Fitting a nanobody to a DtxR family regulator

The surface this nanobody covers is a mostly helical face of a DtxR family transcriptional regulator from a Thermococci archaeon, where nonpolar patches lie among charged side chains. All structures and outcomes described here come from computational prediction, not measurement, and real binding may differ.

Target: MPVTHRLEDYLKAIFLLTLGGRVTRVKEISEALGVSRSTVTSALRTLSEKGLVKHEHYGYVELTPRGAELARALYERNKLLHVFLREILGVNEEVAERDACSMEHHLSAETLEKIKELVVEAMRKDNRRLSDLGPGEEGKVLRIVGHPIIKKKLLGMGITPGVKIRVERVAPLGDPIEVKAGGTLLSLRKEEADCIWVDQ

Starting nanobody: QVQLQESGGGLVQPGGSLRLSCAASGSISSFDVLGWYRQDPGKGRELVALIADHSKILYAGSVKGRFTISRDNAKNTVYLEMSSLKPEDTAVYYCNAIRLRRGFGVENFWGQGTQVTVSS

Backbone model:
């Protein structure tokens, strides 16, 4: 049963609003999506005809088991894409959010599987972020992932793929982090160190 | 097991302001939904505000424009800034966090609640 791009947004909204056994109403869905209540009511009628939602005459809305399954899959797809854009490609939060929403309705199952494989590989336990290292630990910079401004700063400091980097000191609160990279002692914020992946 | 601890409740005059905080014992960046609910004695729990999908914020109509939900992932804390408080805002306020698990599992965590009283 095909679900259109706009109907999928309603399913995700209802899914998130009803997590943990909560119920939701047309008003809440309308506010979450920024559309009129009449538009929500029309979408709910279509979703009900497709067997994806129940809209009881006391005004609250819930997903059917089939609707919940589909909605969860749509949400998890968006979450996977968001992680890929943020953690693998280093796209900033606002752009990643927008692009994940644009992409999620247009990708084949094969493409999503390949993206998932990349995310899983990049998040393996033996690939660590610099922020996860303690004093005296070192690694070789594998990649820099994060906001372009931070990425440009780190590259300008000489932190590039292939450079050996060692944590010298970590301040008592975990920030800043003093590192030795290419023979130079540098001080990094935790959020900057979070962008540096190392191979140990 | 994540634990949630609210603070910042208290007694305030109408028109006043309060800031509620909810400290989590673990990373809040792993949660799919973060929110605030409130409950009057003898009534059901109602939504006040939530953050879903990292960026989608929803407010109950009765608090829109007066309350602001936010989060600080570095401090593992969720906030509710309340202004222009009214006697009808008097309630126990609960922090809520929900995390999806593989295989359709859902983890649902609640704080113990903090009392907000707006005296008339």

Numbering runs sequentially along each chain, without an antibody scheme. Mutations are always in the binder, whose recognition loops are CDR1, CDR2 and CDR3. Each trial is compared with the parent, the best design up to that point.

Trial 1. Problem: Relative to the parent, would H to Y at position 54, in CDR2, be expected to raise or lower binding? Solution: Raise it, most likely. The histidine only grazes the target's H82 and E93, whereas the tyrosine rests against its K79, H82 and V83. The longer aromatic side chain probably reaches helix surface that histidine leaves uncovered. This variant becomes the parent.

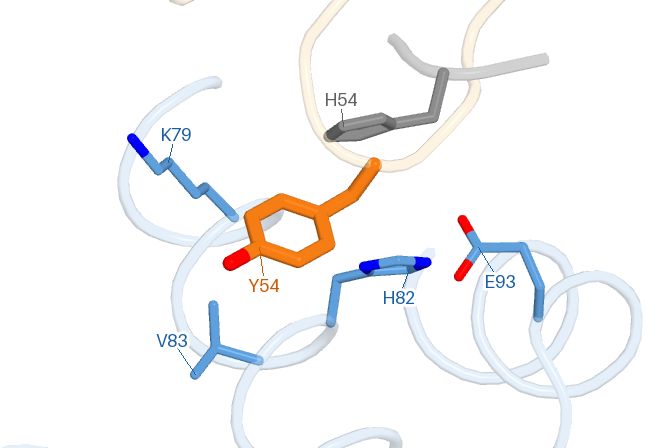
H to Y at position 54 beside target K79, H82, V83 and E93, with the old side chain gray, the new one orange and target residues blue. The close-ups each come from a single predicted structure, whose polar contacts are dashed; some don't hold up in repeat predictions, and the text doesn't count them.

Trial 2. Problem: Do D to W at position 32 (CDR1) and F to Q at position 104 (CDR3) improve predicted recognition of the target? Solution: No, predicted recognition worsens sharply. In the parent, D32 forms a salt bridge with target K79 and a backbone hydrogen bond with Y75, while F104 lies against target E69 and R72. The variant has no reliable placement. Trading a charge partner for a bulky ring could be responsible, but the mutations are not tested separately. The parent stays.

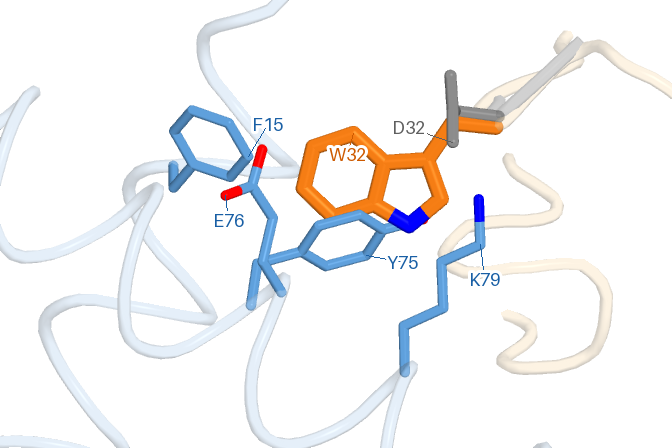
Overlay of D to W at position 32, with target F15, Y75, E76 and K79.

Trial 3. Problem: What do I to T at position 98 and G to D at position 105, both in CDR3, do to the modelled interaction? Solution: They loosen it. I98 covers target L19, and G105 makes a backbone hydrogen bond with target R72. The variant docks differently, with T98 on target L155 and D105 on E93. Either added polarity beside a leucine or the loss of a flexible glycine might unsettle the original fit. Neither mutation is kept.

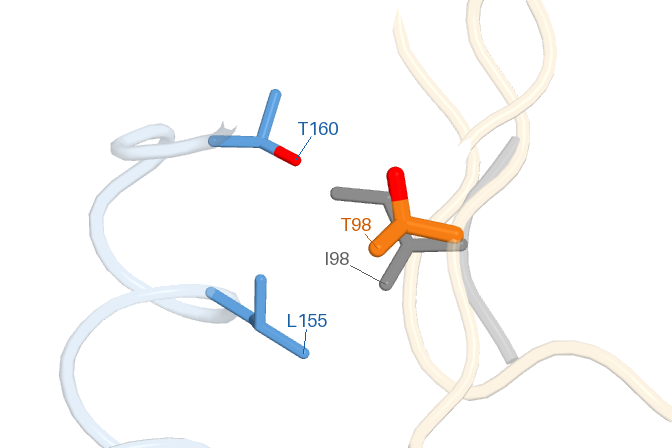
Overlay of I to T at position 98, with target L155 and T160.

Trial 4. Problem: Is predicted binding gained or reduced with L to V at position 58, in CDR2? Solution: Reduced, and by a lot. The leucine nestles against the target's L16 and A32; with valine, no dependable pose emerges. Valine is also nonpolar, but it is shorter and branches nearer the backbone, so it may fail to reach this patch. L58 stays.

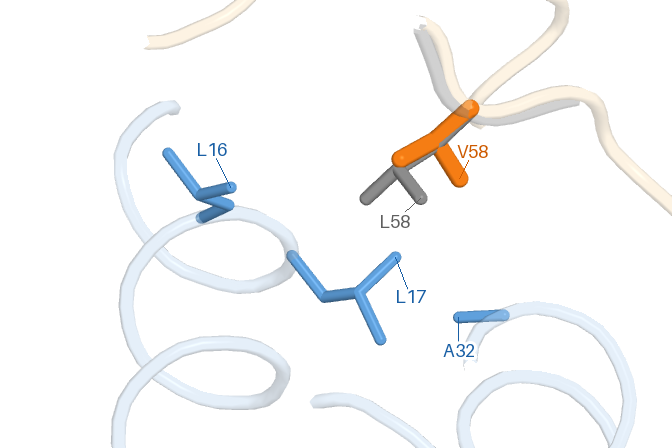
Overlay of L to V at position 58, with target L16, L17 and A32.

Trial 5. Problem: For F to G at position 104, in CDR3, which way does predicted binding move? Solution: Upward: it improves. The ring's contacts with target E69 and R72 disappear, but the backbone hydrogen bond to R72 survives. Binder N108 gains a hydrogen bond to the backbone of target L19, while binder V33 loses touch with that leucine. The backbone seems to matter more than the ring here, and glycine may let the loop settle. The mutation is carried forward.

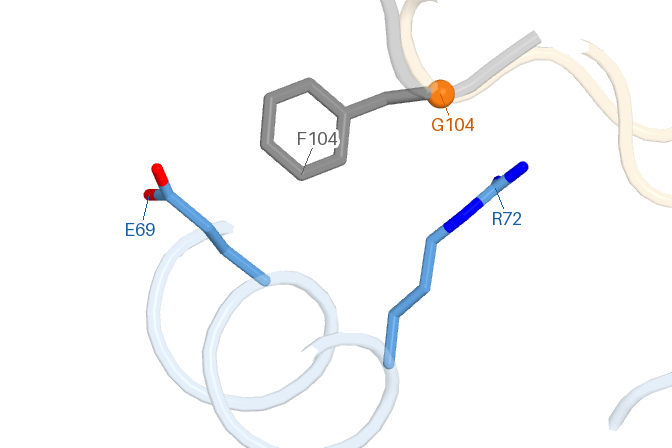
F to G at position 104, with target E69 and R72.

Trial 6. Problem: If a variant with S to D at position 55, in CDR2, were built, would it be expected to outbind the parent? Solution: Probably not; it would fall far short. The serine sits at the edge of contact with target E93, and the aspartate variant cannot be placed with confidence. With target E97 also nearby, a small neutral side chain plausibly suits this acidic spot better than another negative charge. The parent is unchanged.

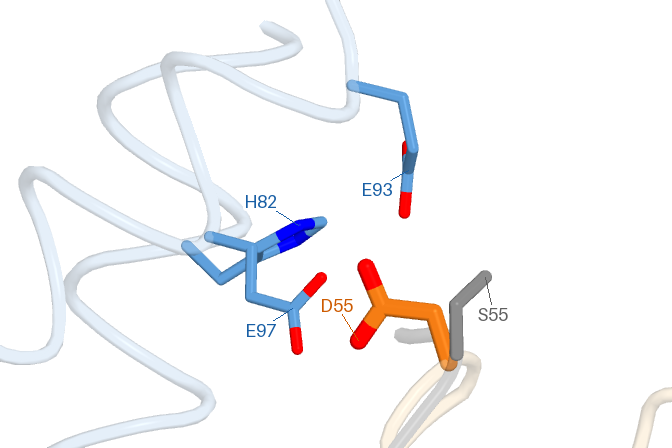
Overlay of S to D at position 55, with target H82, E93 and E97.

Trial 7. Problem: Would R to F at position 102 with G to S at position 105, both in CDR3, be expected to raise or lower binding? Solution: Raise it, most likely. R102 hardly meets target R72, whereas F102 settles on target K79, L80 and V83, a good nonpolar setting for a ring. Position 105 gives up its backbone hydrogen bond to R72 and has no lasting contact. The pose shifts, sacrificing some other hydrogen bonds but drawing binder D32 against target Y75 and K79. The ring is a plausible source of the gain, though it is not isolated. Both mutations join the parent.

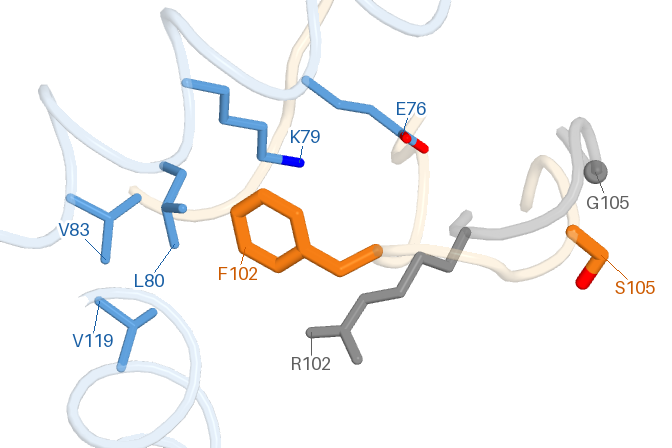
Overlay of R to F at position 102 and G to S at position 105, with target E76, K79, L80, V83 and V119.

Trial 8. Problem: Do D to A at position 32 (CDR1) and K to G at position 56 (CDR2) improve predicted recognition? Solution: No, it becomes much worse in the model. D32 hydrogen bonds to target Y75 and pairs with the charge of K79, while K56 leans on target A32. Neither replacement keeps a stable contact, and the binder adopts another pose. Both trials that remove D32 fare badly, which suggests its charge pairing matters, but each includes a second mutation. The parent stays.

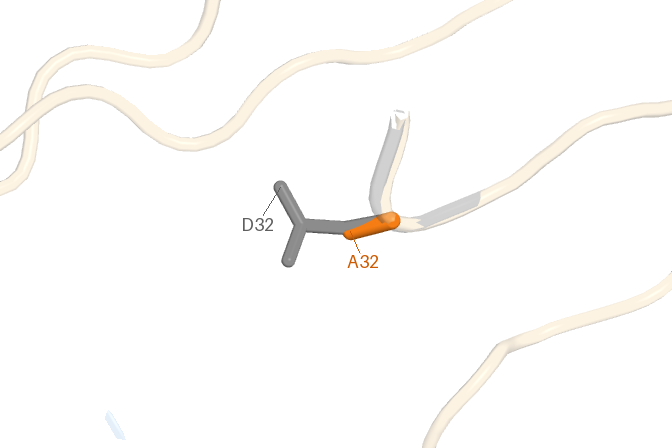
Overlay of D to A at position 32, with no target residue near enough to draw.

Trial 9. Problem: What does S to G at position 55, in CDR2, do to the modelled interaction? Solution: It loosens it greatly. In this parent, S55 hydrogen bonds to target E97; glycine has no hydroxyl to offer and makes no consistent contact. Binder L50 and D53 also leave target R22 and L16, respectively, and new CDR3 contacts with target R72 apparently fail to compensate. Serine may help hold CDR2 in place, and it is retained.

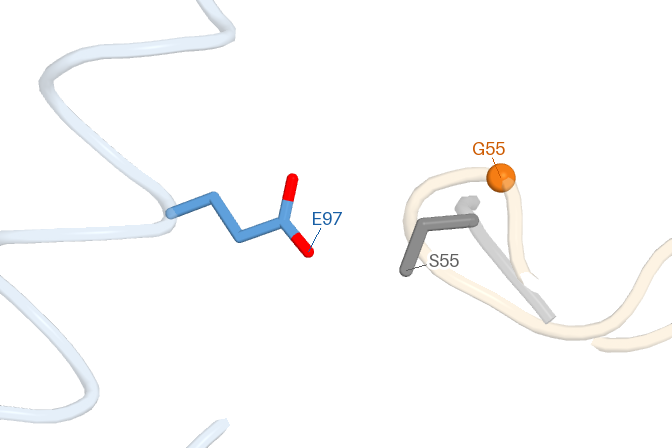
S to G at position 55, with target E97.

Trial 10. Problem: Is predicted binding gained or reduced with S to G at position 55 (CDR2) plus S to Q at position 105 (CDR3)? Solution: Greatly reduced. The hydrogen bond to target E97 is lost again, and G55 merely brushes E93. Q105 just reaches target R72, where S105 has no regular partner. The pose shifts, lifting binder V33 and D53 off target L16. Glycine at 55 is already damaging alone, and the glutamine does not rescue it. Both are discarded.

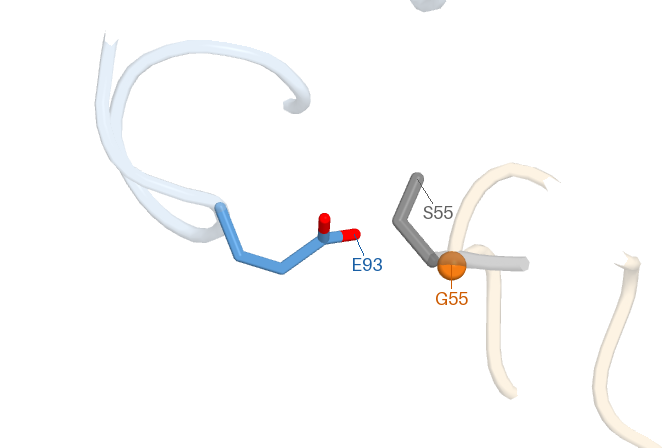
Overlay of S to G at position 55, with target E93.

Trial 11. Problem: For G to Q at position 26 with S to Y at position 30, both in CDR1, which way does predicted binding move? Solution: Upward: it improves. G26 has no steady partner, while Q26 lies against target N127 and W197. S30 only skims target K79, while Y30 makes a backbone hydrogen bond with it and spreads over target V83, E87, M123 and D126. Tyrosine's ring and hydroxyl seem well matched to this mixed surface. As the pose shifts, binder K56 gains a salt bridge to target E97 and binder F102 reaches target V119. Both mutations are carried forward.

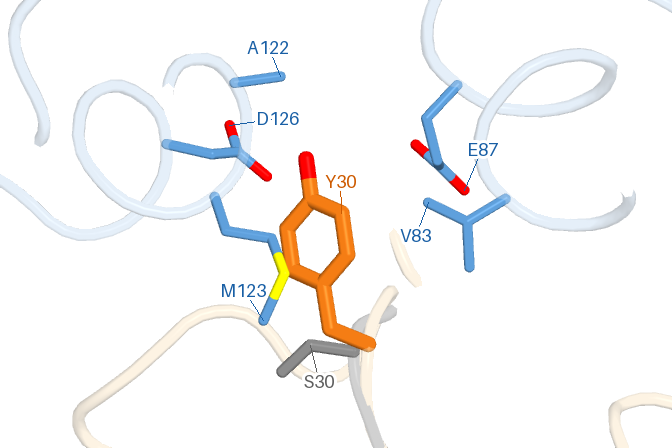
Overlay of S to Y at position 30, with target V83, E87, A122, M123 and D126.

Trial 12. Problem: Would a variant with K to N at position 56 (CDR2) and G to W at position 103 (CDR3) be expected to outbind the parent? Solution: Probably not; it would trail badly. K56 touches target A32 and pairs with E97, and G103 makes a backbone hydrogen bond with target E76. No convincing pose is found for the variant. Asparagine cannot form the salt bridge, and tryptophan may crowd the loop; either could be the cause. The parent stays.

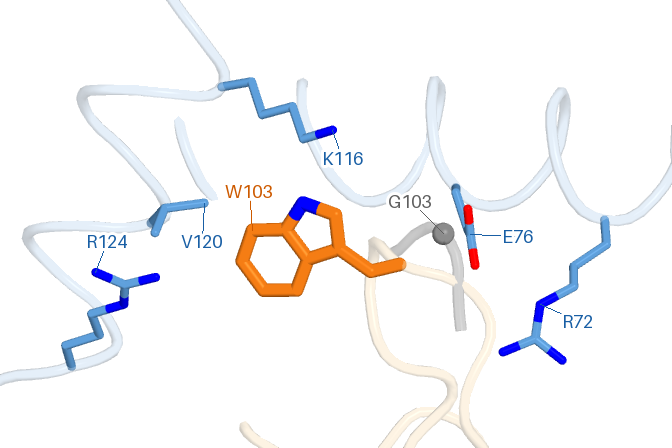
G to W at position 103, with target R72, E76, K116, V120 and R124.

Trial 13. Problem: Would F to N at position 102 with V to S at position 106, both in CDR3, be expected to raise or lower binding? Solution: Lower it considerably, most likely. F102 fits among target K79, L80, V119 and M123, and V106 covers target L19. The binder moves to a different pose, where N102 and S106 only graze target R72 and G20, respectively. Small polar groups are probably poor substitutes on these nonpolar patches, though their separate costs are unknown. Neither is kept.

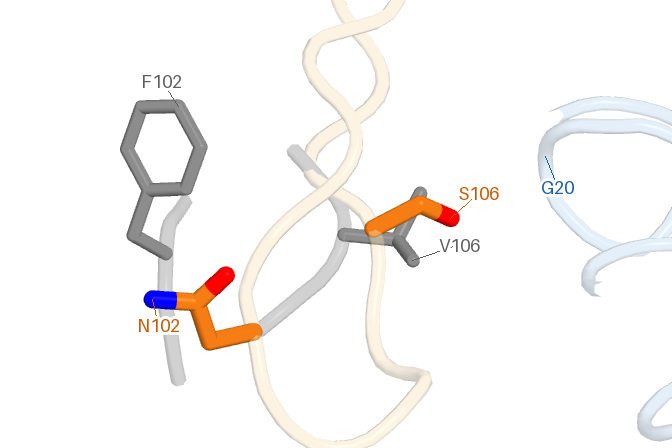
Overlay of F to N at position 102 and V to S at position 106, with target G20.

Trial 14. Problem: Does Y to S at position 30, in CDR1, improve predicted recognition? Solution: No, predicted recognition worsens. Serine loses the tyrosine's spread across target V83, E87, M123 and D126, leaving only a faint contact with K79. The pose shifts, and binder F102 slips off target V119. Since Q26 remains, this reversal shows that the tyrosine itself contributes in the model. Y30 stays.

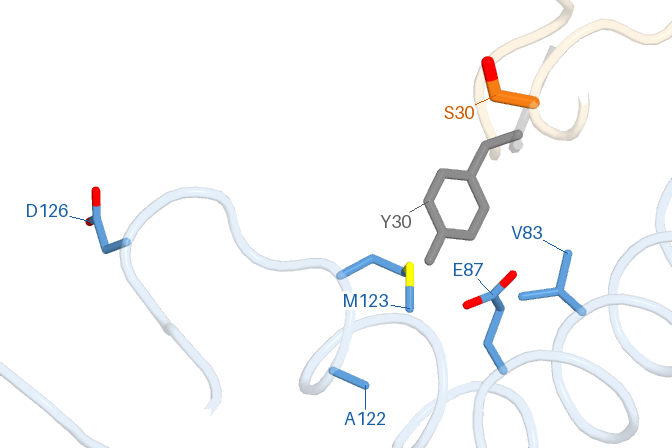
Y to S at position 30, with target V83, E87, A122, M123 and D126.

Trial 15. Problem: What do S to D at position 29 (CDR1) and Y to A at position 54 (CDR2) do to the modelled interaction? Solution: They loosen it severely. S29 makes a backbone hydrogen bond with target R86, and Y54 now rests on target R86 and E93. The variant has no trustworthy pose. Losing the ring may strip away useful packing, and aspartate may sit badly near target E87 and D126, but the effects cannot be separated. The parent stays.

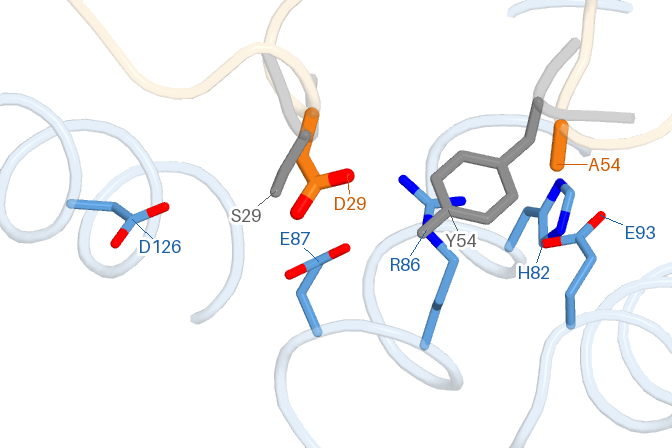
Overlay of Y to A at position 54 and S to D at position 29, with target H82, R86, E87, E93 and D126.

Trial 16. Problem: In the present parent, is predicted binding gained or reduced with S to G at position 55, in CDR2? Solution: Sharply reduced. S55 now sits against target E93, whereas G55 scarcely reaches E93 or E97 and the binder docks differently. Serine is preferred even without its earlier hydrogen bond, perhaps because it also limits the loop's flexibility. The mutation is dropped.

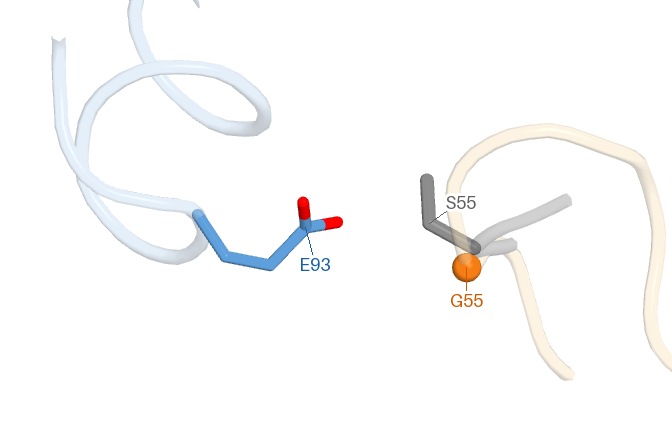
Overlay of S to G at position 55, with target E93.

The best design overall comes from trial 11. It carries Q26, Y30, Y54, F102, G104 and S105, has a confidently modelled interface, and is predicted to bind far better than the starting nanobody.

Final nanobody: QVQLQESGGGLVQPGGSLRLSCAASQSISYFDVLGWYRQDPGKGRELVALIADYSKILYAGSVKGRFTISRDNAKNTVYLEMSSLKPEDTAVYYCNAIRLRFGGSVENFWGQGTQVTVSS

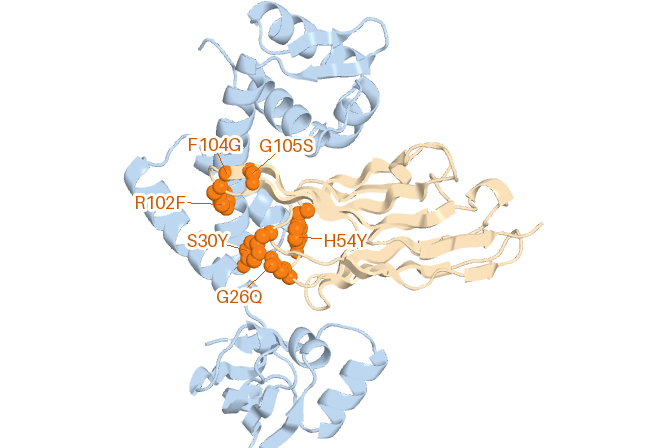
The final complex, with the target pale blue, the binder pale orange and side chains that differ from the start as orange spheres.

For this target, the predictions favor aromatic side chains along its helices: binder Y30 over V83 and M123, Y54 against R86 and E93, and F102 among K79, L80, V119 and M123. The tyrosines have support from single mutations, the phenylalanine only from pairs. Leucine is preferred to valine at binder position 58, although it ends up against target E28 and E31. Nonpolar I98, L100 and V106 in the binder cover the target's F15 and L19.

Among polar contacts, the predictions favor a small neutral serine at position 55, beside the target's acidic E93 and E97. Less certainly, they favor keeping binder D32 paired with target K79 and binder K56 with target E97. Glycines at 103 and 104 appear to suit backbone hydrogen bonding to target E76 and R72. They argue against aspartate or glycine at 55, against shrinking the side chains at 30 and 58, and, more tentatively, against bulk at 32 or 103 and polar replacements at 98, 102 and 106.